# Designing an antibody Fv against ribosomal protein uL24

The target is bacterial large ribosomal subunit protein uL24: MKQFRIHKDDKVMVIAGKDKGKIGKVLKILRNKDRILVEKVNVAKRHVRPNPYRQQPGGIIEKEMPLHVSNVMVVCDACAKPTKVGYRYTEDGKKVRFCKKCNEIID

The starting Fv, numbered sequentially along each chain, is: VH: QVQLVQSGAEVKKPGASVKVSCKAFGYTFTNYLMHWVRQAPGQGLEWVGWIFPKDGDTRYAQKFQGRVTMTRDTSISTAYMELSRLRSDDTAVYYCARSRQSETPTLGSWGQGTMVTVSS VL: DIQMTQSPSSVSASVGDRVTIACQASQYIDNSLNWYQQRPGKAPQLLIYKANKLLSGVPSRFSGSGSGTDFTLTINSLQPEDFATYYCQQRYFGSATFGGGTKLEIK

Predicted starting complex, target first:
Amino acid sequence: MKQFRIHKDDKVMVIAGKDKGKIGKVLKILRNKDRILVEKVNVAKRHVRPNPYRQQPGGIIEKEMPLHVSNVMVVCDACAKPTKVGYRYTEDGKKVRFCKKCNEIID
Amino acid sequence: QVQLVQSGAEVKKPGASVKVSCKAFGYTFTNYLMHWVRQAPGQGLEWVGWIFPKDGDTRYAQKFQGRVTMTRDTSISTAYMELSRLRSDDTAVYYCARSRQSETPTLGSWGQGTMVTVSS
Amino acid sequence: DIQMTQSPSSVSASVGDRVTIACQASQYIDNSLNWYQQRPGKAPQLLIYKANKLLSGVPSRFSGSGSGTDFTLTINSLQPEDFATYYCQQRYFGSATFGGGTKLEIK
Repeated sequence: MKQFRIHKDDKVMVIAGKDKGKIGKVLKILRNKDRILVEKVNVAKRHVRPNPYRQQPGGIIEKEMPLHVSNVMVVCDACAKPTKVGYRYTEDGKKVRFCKKCNEIID
Repeated sequence: QVQLVQSGAEVKKPGASVKVSCKAFGYTFTNYLMHWVRQAPGQGLEWVGWIFPKDGDTRYAQKFQGRVTMTRDTSISTAYMELSRLRSDDTAVYYCARSRQSETPTLGSWGQGTMVTVSS
Repeated sequence: DIQMTQSPSSVSASVGDRVTIACQASQYIDNSLNWYQQRPGKAPQLLIYKANKLLSGVPSRFSGSGSGTDFTLTINSLQPEDFATYYCQQRYFGSATFGGGTKLEIK
């Protein structure tokens, strides 16, 4: 299913919850769960025990946890605003996303 | 088809203001960002800012913040750039430029340029 | 604002030479980097967008590469009409800053 308006590597702003206002890059899309991983957003700390056989020293690691796609908006590179995304076709027939605030192509 | 026609050359004294116009033809004026870029004689290109004519929103380069005002009149498809408290180092050709509507935002359509000379 | 540093500021070369021009961004800009050519007395013309995509009609001797912060324009087998000044420009986060330019002089 390729229905998401948000793509991997998009710049997004968190619009709800504890991380509201943070901007980060989409690292991964979890399509079946309507969730995404965003760099340095929704970070959880985990205690990891040392594992000498895997050369893992242990300690506390930080990991981005999934957040729902409804909690983010794409940030347009052209105007730098969080925006809803529209679709249109280029002259060569490719479907592209555009910024509904300044009409510039996002893709 | 896209054409940007700018106002004529200006000679100003230090401390004055200048307002340059850019009339758009061949496209829907309100649908595209309009950029202003300047170039001093023998020097490089310098981005001044942009205006979105639909709502009048602007973004200015930090260097010009507080001295530049960009406006538009949608009834005549014309953008304006006003630069105040002019100095001799504001002497430059000022271009308006519109993005290409292709696969990425680029500056593909340029006006002919307006020479602004600031001298005593 | 994102600062763009271009080097060299000028280069002198002969017809048929290969010339490489560098552009460095002060922060990560992904591939949101354009290259322009400006001939004396003329407005700038777009050559390359998205770091490495040639605009239709631009000769194949022009190529671009790079991502992140470091970008390169290469001109293979210089022609007399390539005598011009070249500018990089970023379009990553709402601004459109240019590099300082590289003047290409043909011996």

Every structure and binding outcome here comes from computation, not from measurement.

## The heavy-chain loops and CDR-L3

Heavy-chain Lys54, in CDR-H2, has no steady contact with the target. What does K54G do?

The predicted effect is neutral, and the starting design remains the parent, the best design so far. Glycine makes no lasting contact either, so this side chain probably contributes little.

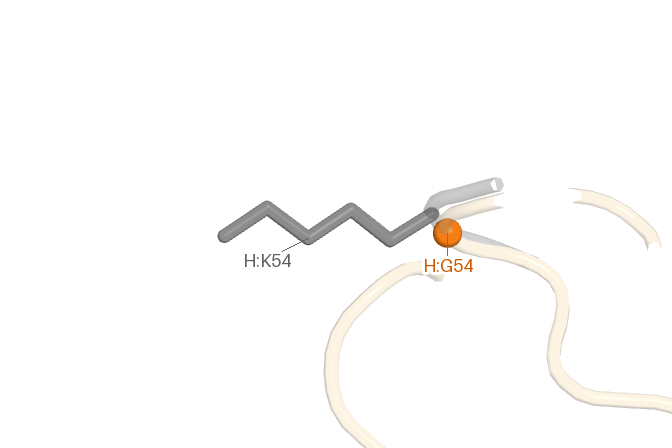
Heavy-chain K54G, with the old side chain gray and the new orange; target residues, blue in close-ups, are too distant to appear here. Throughout, dashed lines are the polar contacts of just the one model drawn; a bond that most other predictions lack is treated as absent in the text.

Heavy-chain Ser99 hydrogen-bonds to target Glu104. Light-chain Arg91 grazes target Asp77 and Ala78, while light-chain Phe93 rests against target Lys11, Ile23, Val75 and Ala80. How does heavy-chain S99T fare with light-chain R91Y and F93G?

This variant is predicted to bind more weakly. Thr99 keeps the hydrogen bond, Tyr91 remains marginal, and heavy-chain Pro105 gains packing against target Ala78, but Gly93 gives up the ring's largely hydrophobic contacts. That loss may contribute, though the substitutions cannot be separated.

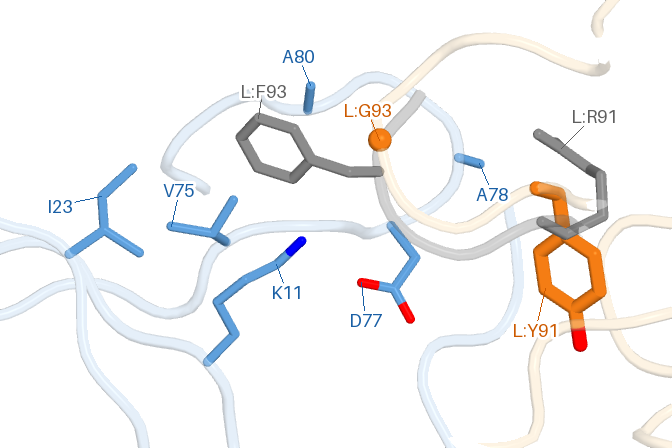
Light-chain F93G and R91Y with target Lys11, Ile23, Val75, Asp77, Ala78 and Ala80.

Heavy-chain Pro105, in CDR-H3, only brushes target Glu104 in the parent. What follows from P105Y?

The predicted effect is strongly negative. The variant cannot be placed reliably on the target. Proline restricts the backbone, so replacing it may disturb the loop's shape.

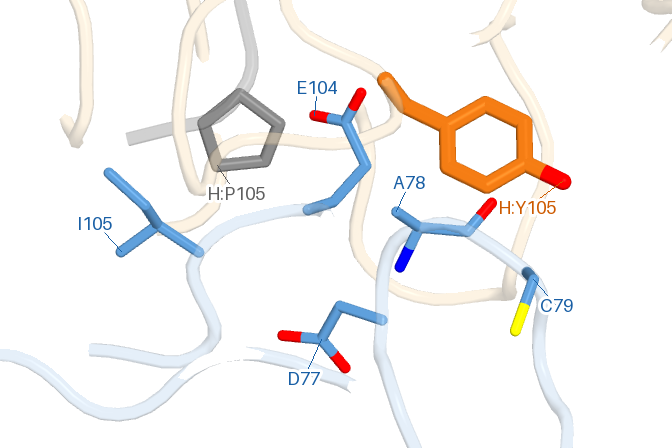
Heavy-chain P105Y, overlaid on the parent's pose, with target Asp77, Ala78, Cys79, Glu104 and Ile105.

Heavy-chain Leu33, in CDR-H1, lies against target Ala78, Cys102 and Glu104, and heavy-chain Gln101 skims target Ile105. What if heavy-chain L33A and Q101S accompany light-chain F93S, which replaces the ring beside target Ile23 and Val75?

The result is a far poorer predicted binder. No dependable binding arrangement emerges. Two hydrophobic side chains shrink at once, and this variant alone cannot show which substitution matters.

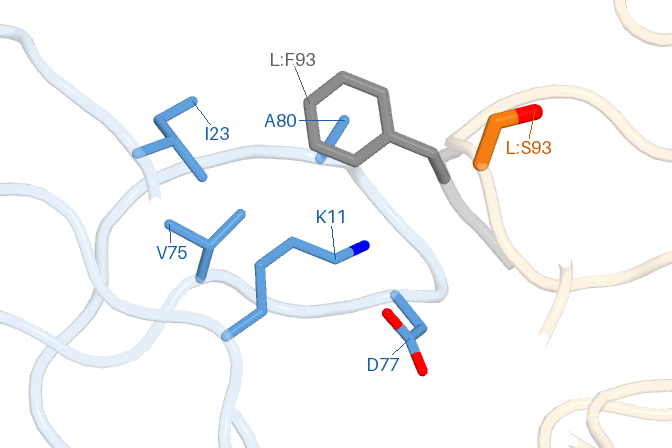
Light-chain F93S, overlaid on the parent's pose, with target Lys11, Ile23, Val75, Asp77 and Ala80.

What does heavy-chain L33A do by itself, shortening the side chain that meets target Ala78, Cys102 and Glu104?

It is predicted to bind much more weakly, again without a reliable placement. This substitution is thus enough for a large loss, perhaps because a methyl group leaves empty the space that leucine fills.

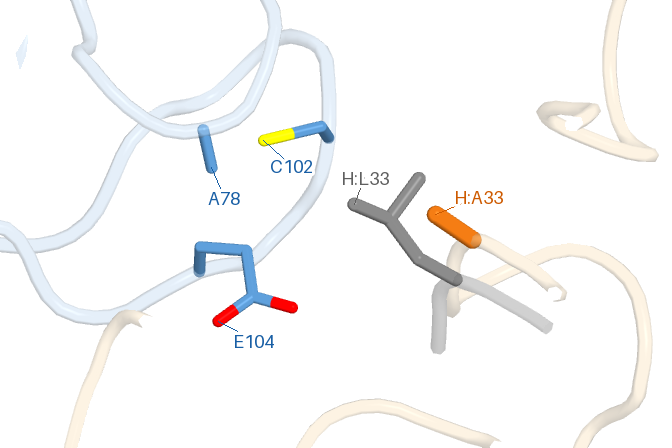
Heavy-chain L33A with target Ala78, Cys102 and Glu104.

The parent still has heavy-chain Leu33 and light-chain Phe93 packed against the target, and heavy-chain Gln101 near target Ile105. How does it respond to heavy-chain L33N and Q101E with light-chain F93D?

The variant is predicted to bind more tightly and becomes the parent. The new residues do not obviously explain why: Asn33 only grazes target Cys102 and Glu104, Asp93 brushes target Asp77 and Ala80, and Glu101 sits near the like charge of target Glu91.

Contacts appear elsewhere, however. Heavy-chain Phe52 meets target Asn103, heavy-chain Pro105 settles against target Ala78, and light-chain Lys50 forms a salt bridge with target Asp77. A small adjustment across the interface may be responsible, but no single substitution can take the credit.

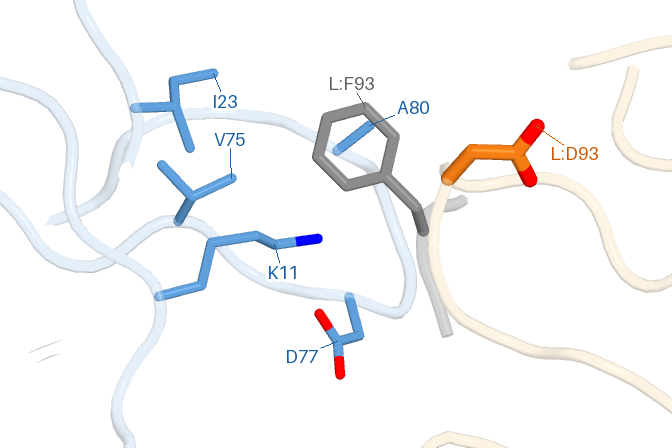
Light-chain F93D with target Lys11, Ile23, Val75, Asp77 and Ala80.

## Around target Asp77 and Ala78

Light-chain Ser32, in CDR-L1, hydrogen-bonds to target Asp77. What is the effect of S32R?

The predicted effect is positive, and this variant takes over as parent. Arg32 lies against Asp77 and forms a salt bridge with it, while light-chain Lys50 trades its own bridge for a hydrogen bond to the backbone of target Asp107. The long, positive arginine probably suits the carboxylate better than serine does, and may free the lysine to bond elsewhere.

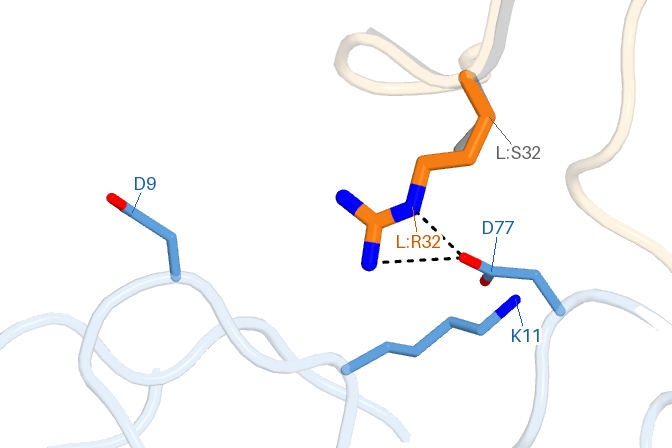
Light-chain S32R with target Asp9, Lys11 and Asp77.

Heavy-chain Asn31 makes a backbone hydrogen bond to target Asn103. Heavy-chain Pro105 now rests on target Asp77 and Ala78, which light-chain Arg91 only skims. What comes of heavy-chain N31A and P105N with light-chain R91Y?

This variant is far inferior by the score. It docks differently, with Ala31 grazing target Tyr89 and Glu91, Asn105 bonding to the backbone of target Cys102, and Tyr91 against target Glu104. The new contacts apparently do not make up for the parent's arrangement.

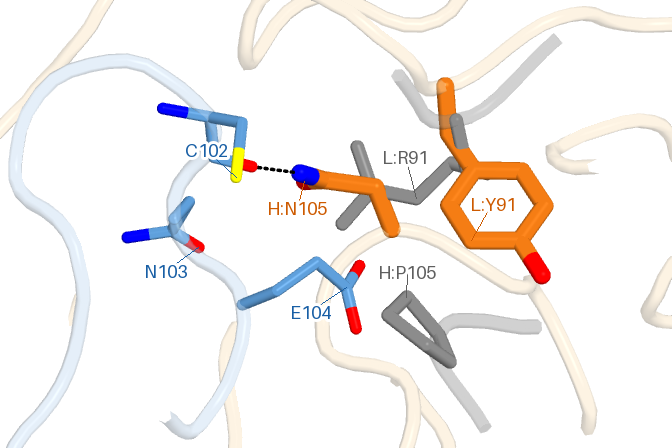
Heavy-chain P105N and light-chain R91Y with target Cys102, Asn103 and Glu104, the parent overlaid on the variant's pose.

Heavy-chain Asn33 makes only light contact with target Cys102 and Glu104. How does N33Y compare?

It is a much poorer predicted binder. Tyr33 presses against target Cys79, Cys102 and Glu104, but heavy-chain Asn31 loses its bond to target Asn103, and heavy-chain Trp50 loses its packing on Cys79. The bulky ring seems to gain contacts by displacing its neighbors.

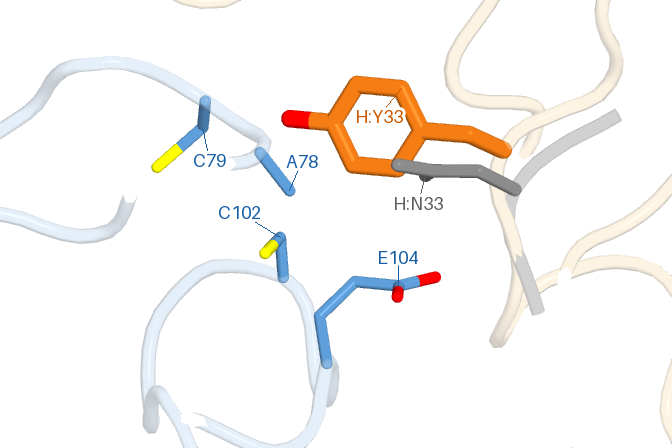
Heavy-chain N33Y with target Ala78, Cys79, Cys102 and Glu104.

Heavy-chain Ser102 brushes target Ile105, and heavy-chain Pro105 covers target Asp77 and Ala78. Light-chain Tyr92 holds target Lys11 through packing and a backbone hydrogen bond. What happens with heavy-chain S102G and P105I plus light-chain Y92F?

Binding is predicted to be far weaker, and the modelled complex is too uncertain to read contacts from. Adding glycine while removing proline could loosen CDR-H3, although the light-chain change may also contribute.

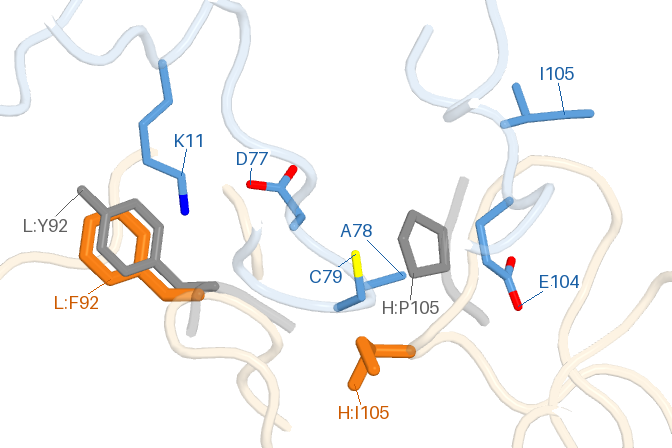
Heavy-chain P105I and light-chain Y92F, overlaid on the parent's pose, with target Lys11, Asp77, Ala78, Cys79, Glu104 and Ile105.

Heavy-chain Arg100 has no steady target partner, light-chain Arg32 pairs with target Asp77, and light-chain Tyr92 engages target Lys11. Where do heavy-chain R100Y and light-chain R32N and Y92F lead?

The predicted effect is negative. In an altered pose, Tyr100 lies against target Thr90 and Ile105, and Phe92 meets target Ala80 with packing and a bond between backbones. Neutral Asn32 still touches target Asp77 but cannot form the salt bridge, which is plausibly part of the cost.

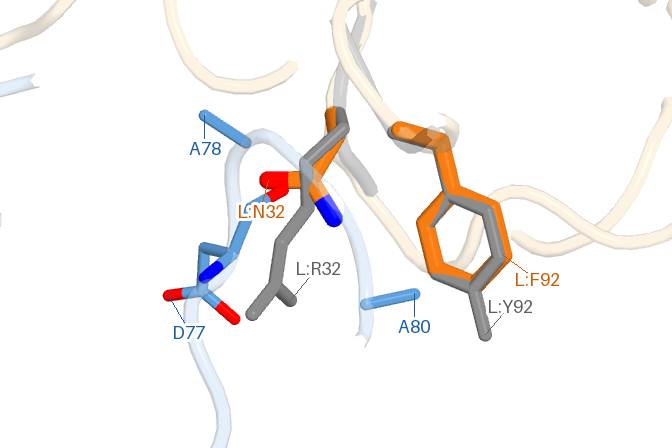
Light-chain Y92F and R32N with target Asp77, Ala78 and Ala80, the parent overlaid on the variant's pose.

With heavy-chain Pro105 seated on target Asp77 and Ala78, what does P105W change?

The variant is inferior by the score. Trp105 keeps both contacts, and heavy-chain Thr104 gains packing against target Ile105, so the contacts do not explain the loss. Proline's value may lie in the backbone shape it imposes.

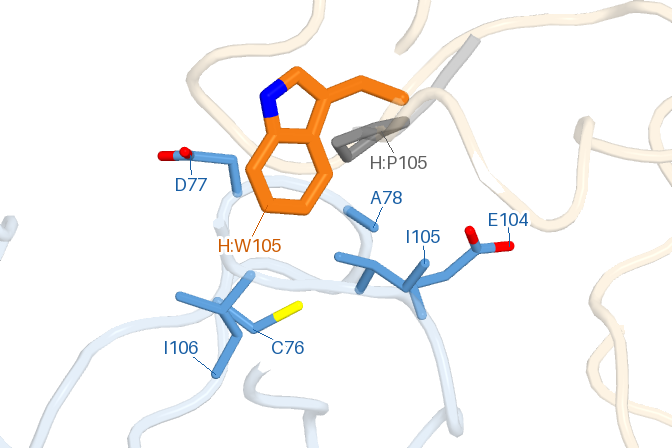
Heavy-chain P105W with target Cys76, Asp77, Ala78, Glu104, Ile105 and Ile106.

## Along the target loop from Cys102 to Asp107

Heavy-chain Ser99 hydrogen-bonds to target Glu104. What is expected of S99D?

It is predicted to bind much more weakly, with no trustworthy pose. A likely reason is that aspartate replaces a hydrogen-bond donor with a negative charge right beside the target's carboxylate.

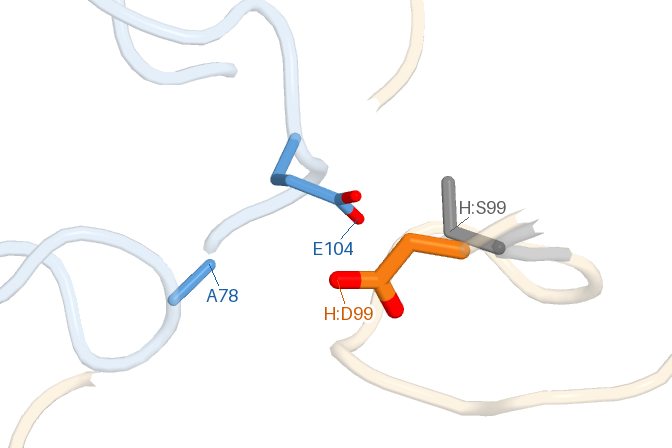
Heavy-chain S99D, overlaid on the parent's pose, with target Ala78 and Glu104.

Heavy-chain Asn31 bonds to target Asn103, light-chain Arg32 bridges to target Asp77, and light-chain Arg91 grazes target Asp77 and Ala78. How does heavy-chain N31L fare with light-chain R32Y and R91G?

A large negative effect is predicted, and the binder's position becomes uncertain. Removing two positive charges near Asp77 is a plausible cause, though it cannot be separated from the heavy-chain change.

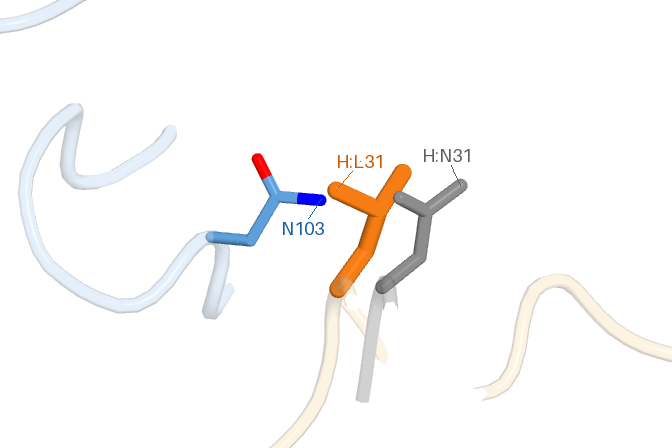
Heavy-chain N31L, overlaid on the parent's pose, with target Asn103.

Target Asp77 and Ala78 meet heavy-chain Pro105 closely and light-chain Arg91 faintly, while heavy-chain Gly108 has no steady contact. What results from heavy-chain P105N and G108A with light-chain R91Y?

This is a far poorer predicted binder. The pose shifts, leaving Asn105 just touching target Cys102 and Asn103, Tyr91 against target Glu104, and Ala108 without a partner. Both variants combining P105N with R91Y dock differently from the parent, which suggests that one or both substitutions drive the move.

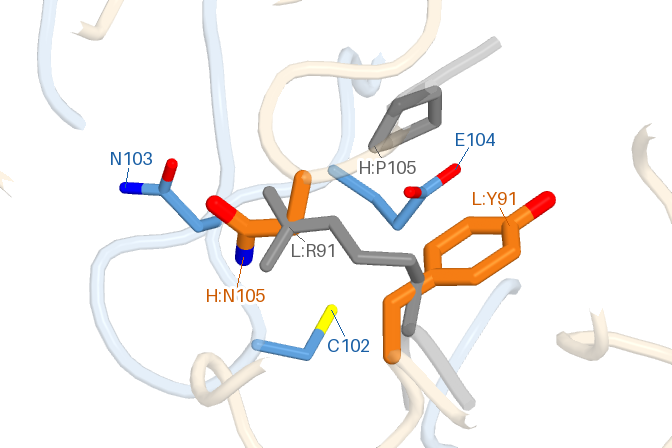
Heavy-chain P105N and light-chain R91Y with target Cys102, Asn103 and Glu104, the parent overlaid on the variant's pose.

Heavy-chain Asn33 skims target Cys102 and Glu104, heavy-chain Glu103 brushes target Ile105 and Asp107, and light-chain Arg32 pairs with target Asp77. What do heavy-chain N33R and E103A do alongside light-chain R32I?

By the score, the variant is far inferior. Arg33 lies against target Ala78, Cys79 and Cys102, and light-chain Arg91 bonds to the Ala78 backbone. However, Ala103 has no steady contact, heavy-chain Phe52 leaves target Asn103, and Ile32 touches target Asp77 without a salt bridge. Crowding at position 33 and the missing charge pair may both contribute.

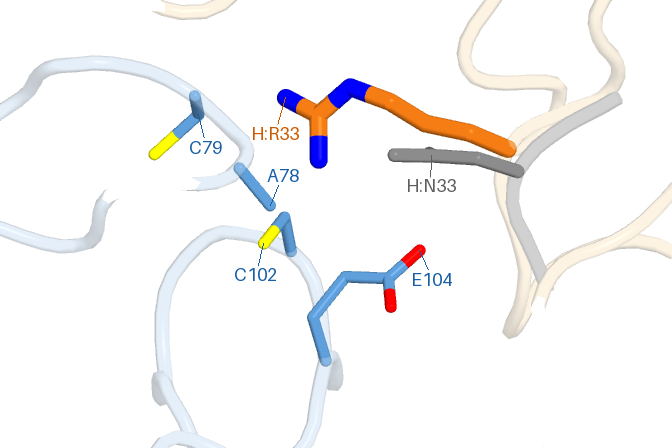
Heavy-chain N33R with target Ala78, Cys79, Cys102 and Glu104.

In the heavy chain, Asn31 bonds to target Asn103, Glu101 now grazes target Arg88 and Ile105, and Glu103 skims target Ile105 and Asp107. What is the effect of heavy-chain N31F, E101F and E103L?

Predicted binding is essentially unchanged, so the parent stays. Phe31 keeps the hydrogen bond, as a backbone interaction allows. Phe101 adds packing and a backbone bond to target Arg88, and Leu103 only brushes target Ile105. These positions seem tolerant, although opposing effects could be cancelling.

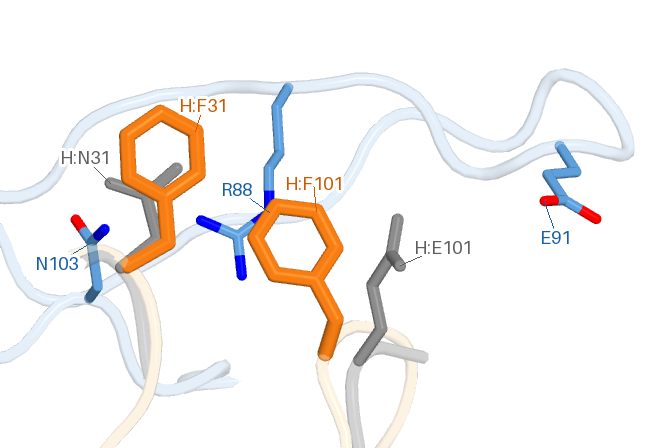
Heavy-chain E101F and N31F with target Arg88, Glu91 and Asn103.

## The whole interface

The best design overall carries heavy-chain L33N and Q101E with light-chain S32R and F93D. It is predicted to bind more tightly than the start, and its interface is modelled with moderate confidence.

Its sequence is: VH: QVQLVQSGAEVKKPGASVKVSCKAFGYTFTNYNMHWVRQAPGQGLEWVGWIFPKDGDTRYAQKFQGRVTMTRDTSISTAYMELSRLRSDDTAVYYCARSRESETPTLGSWGQGTMVTVSS VL: DIQMTQSPSSVSASVGDRVTIACQASQYIDNRLNWYQQRPGKAPQLLIYKANKLLSGVPSRFSGSGSGTDFTLTINSLQPEDFATYYCQQRYDGSATFGGGTKLEIK

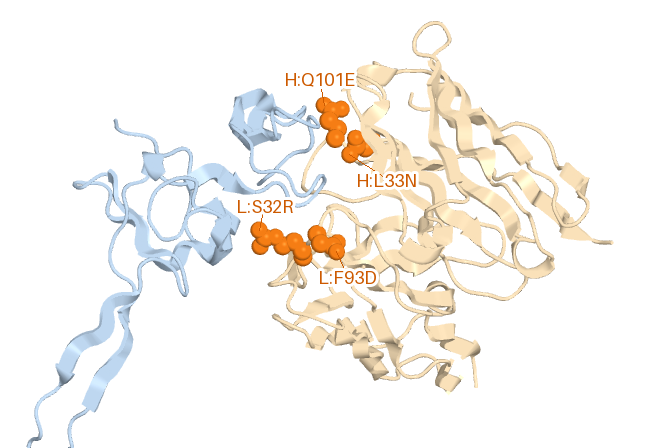
The final complex, with the target pale blue, the binder pale orange and the side chains that differ from the start as orange spheres.

The predictions favor a binder that complements the target's two acidic loop residues, Asp77 and Glu104. Asp77 is best served by a long, positive side chain, arginine, at light-chain position 32, together with a backbone bond from light-chain Gly94. Glu104 suits a small, neutral hydrogen-bond donor such as serine at heavy-chain position 99. The heavy chain also does best with proline at 105, against target Asp77 and Ala78, and a medium-sized residue such as asparagine or leucine at 33.

Around this center, the aromatic heavy-chain Trp50 covers target Cys79 and heavy-chain Phe52 covers target Cys102 and Asn103, with a backbone bond to the latter from heavy-chain position 31. Light-chain Tyr92 engages target Lys11, while heavy-chain Asp57 and light-chain Asp30 pair with target Lys81 and Lys25, respectively. These contacts appear in the model, but none is tested alone. Light-chain position 93 need not be aromatic, at least alongside the accompanying heavy-chain changes.

The predictions argue against a negative charge at heavy-chain 99, a tiny or bulky residue at heavy-chain 33, and replacing heavy-chain Pro105. Less directly, they also disfavor removing positive charge near target Asp77 and gaining new contacts at the expense of the established pose.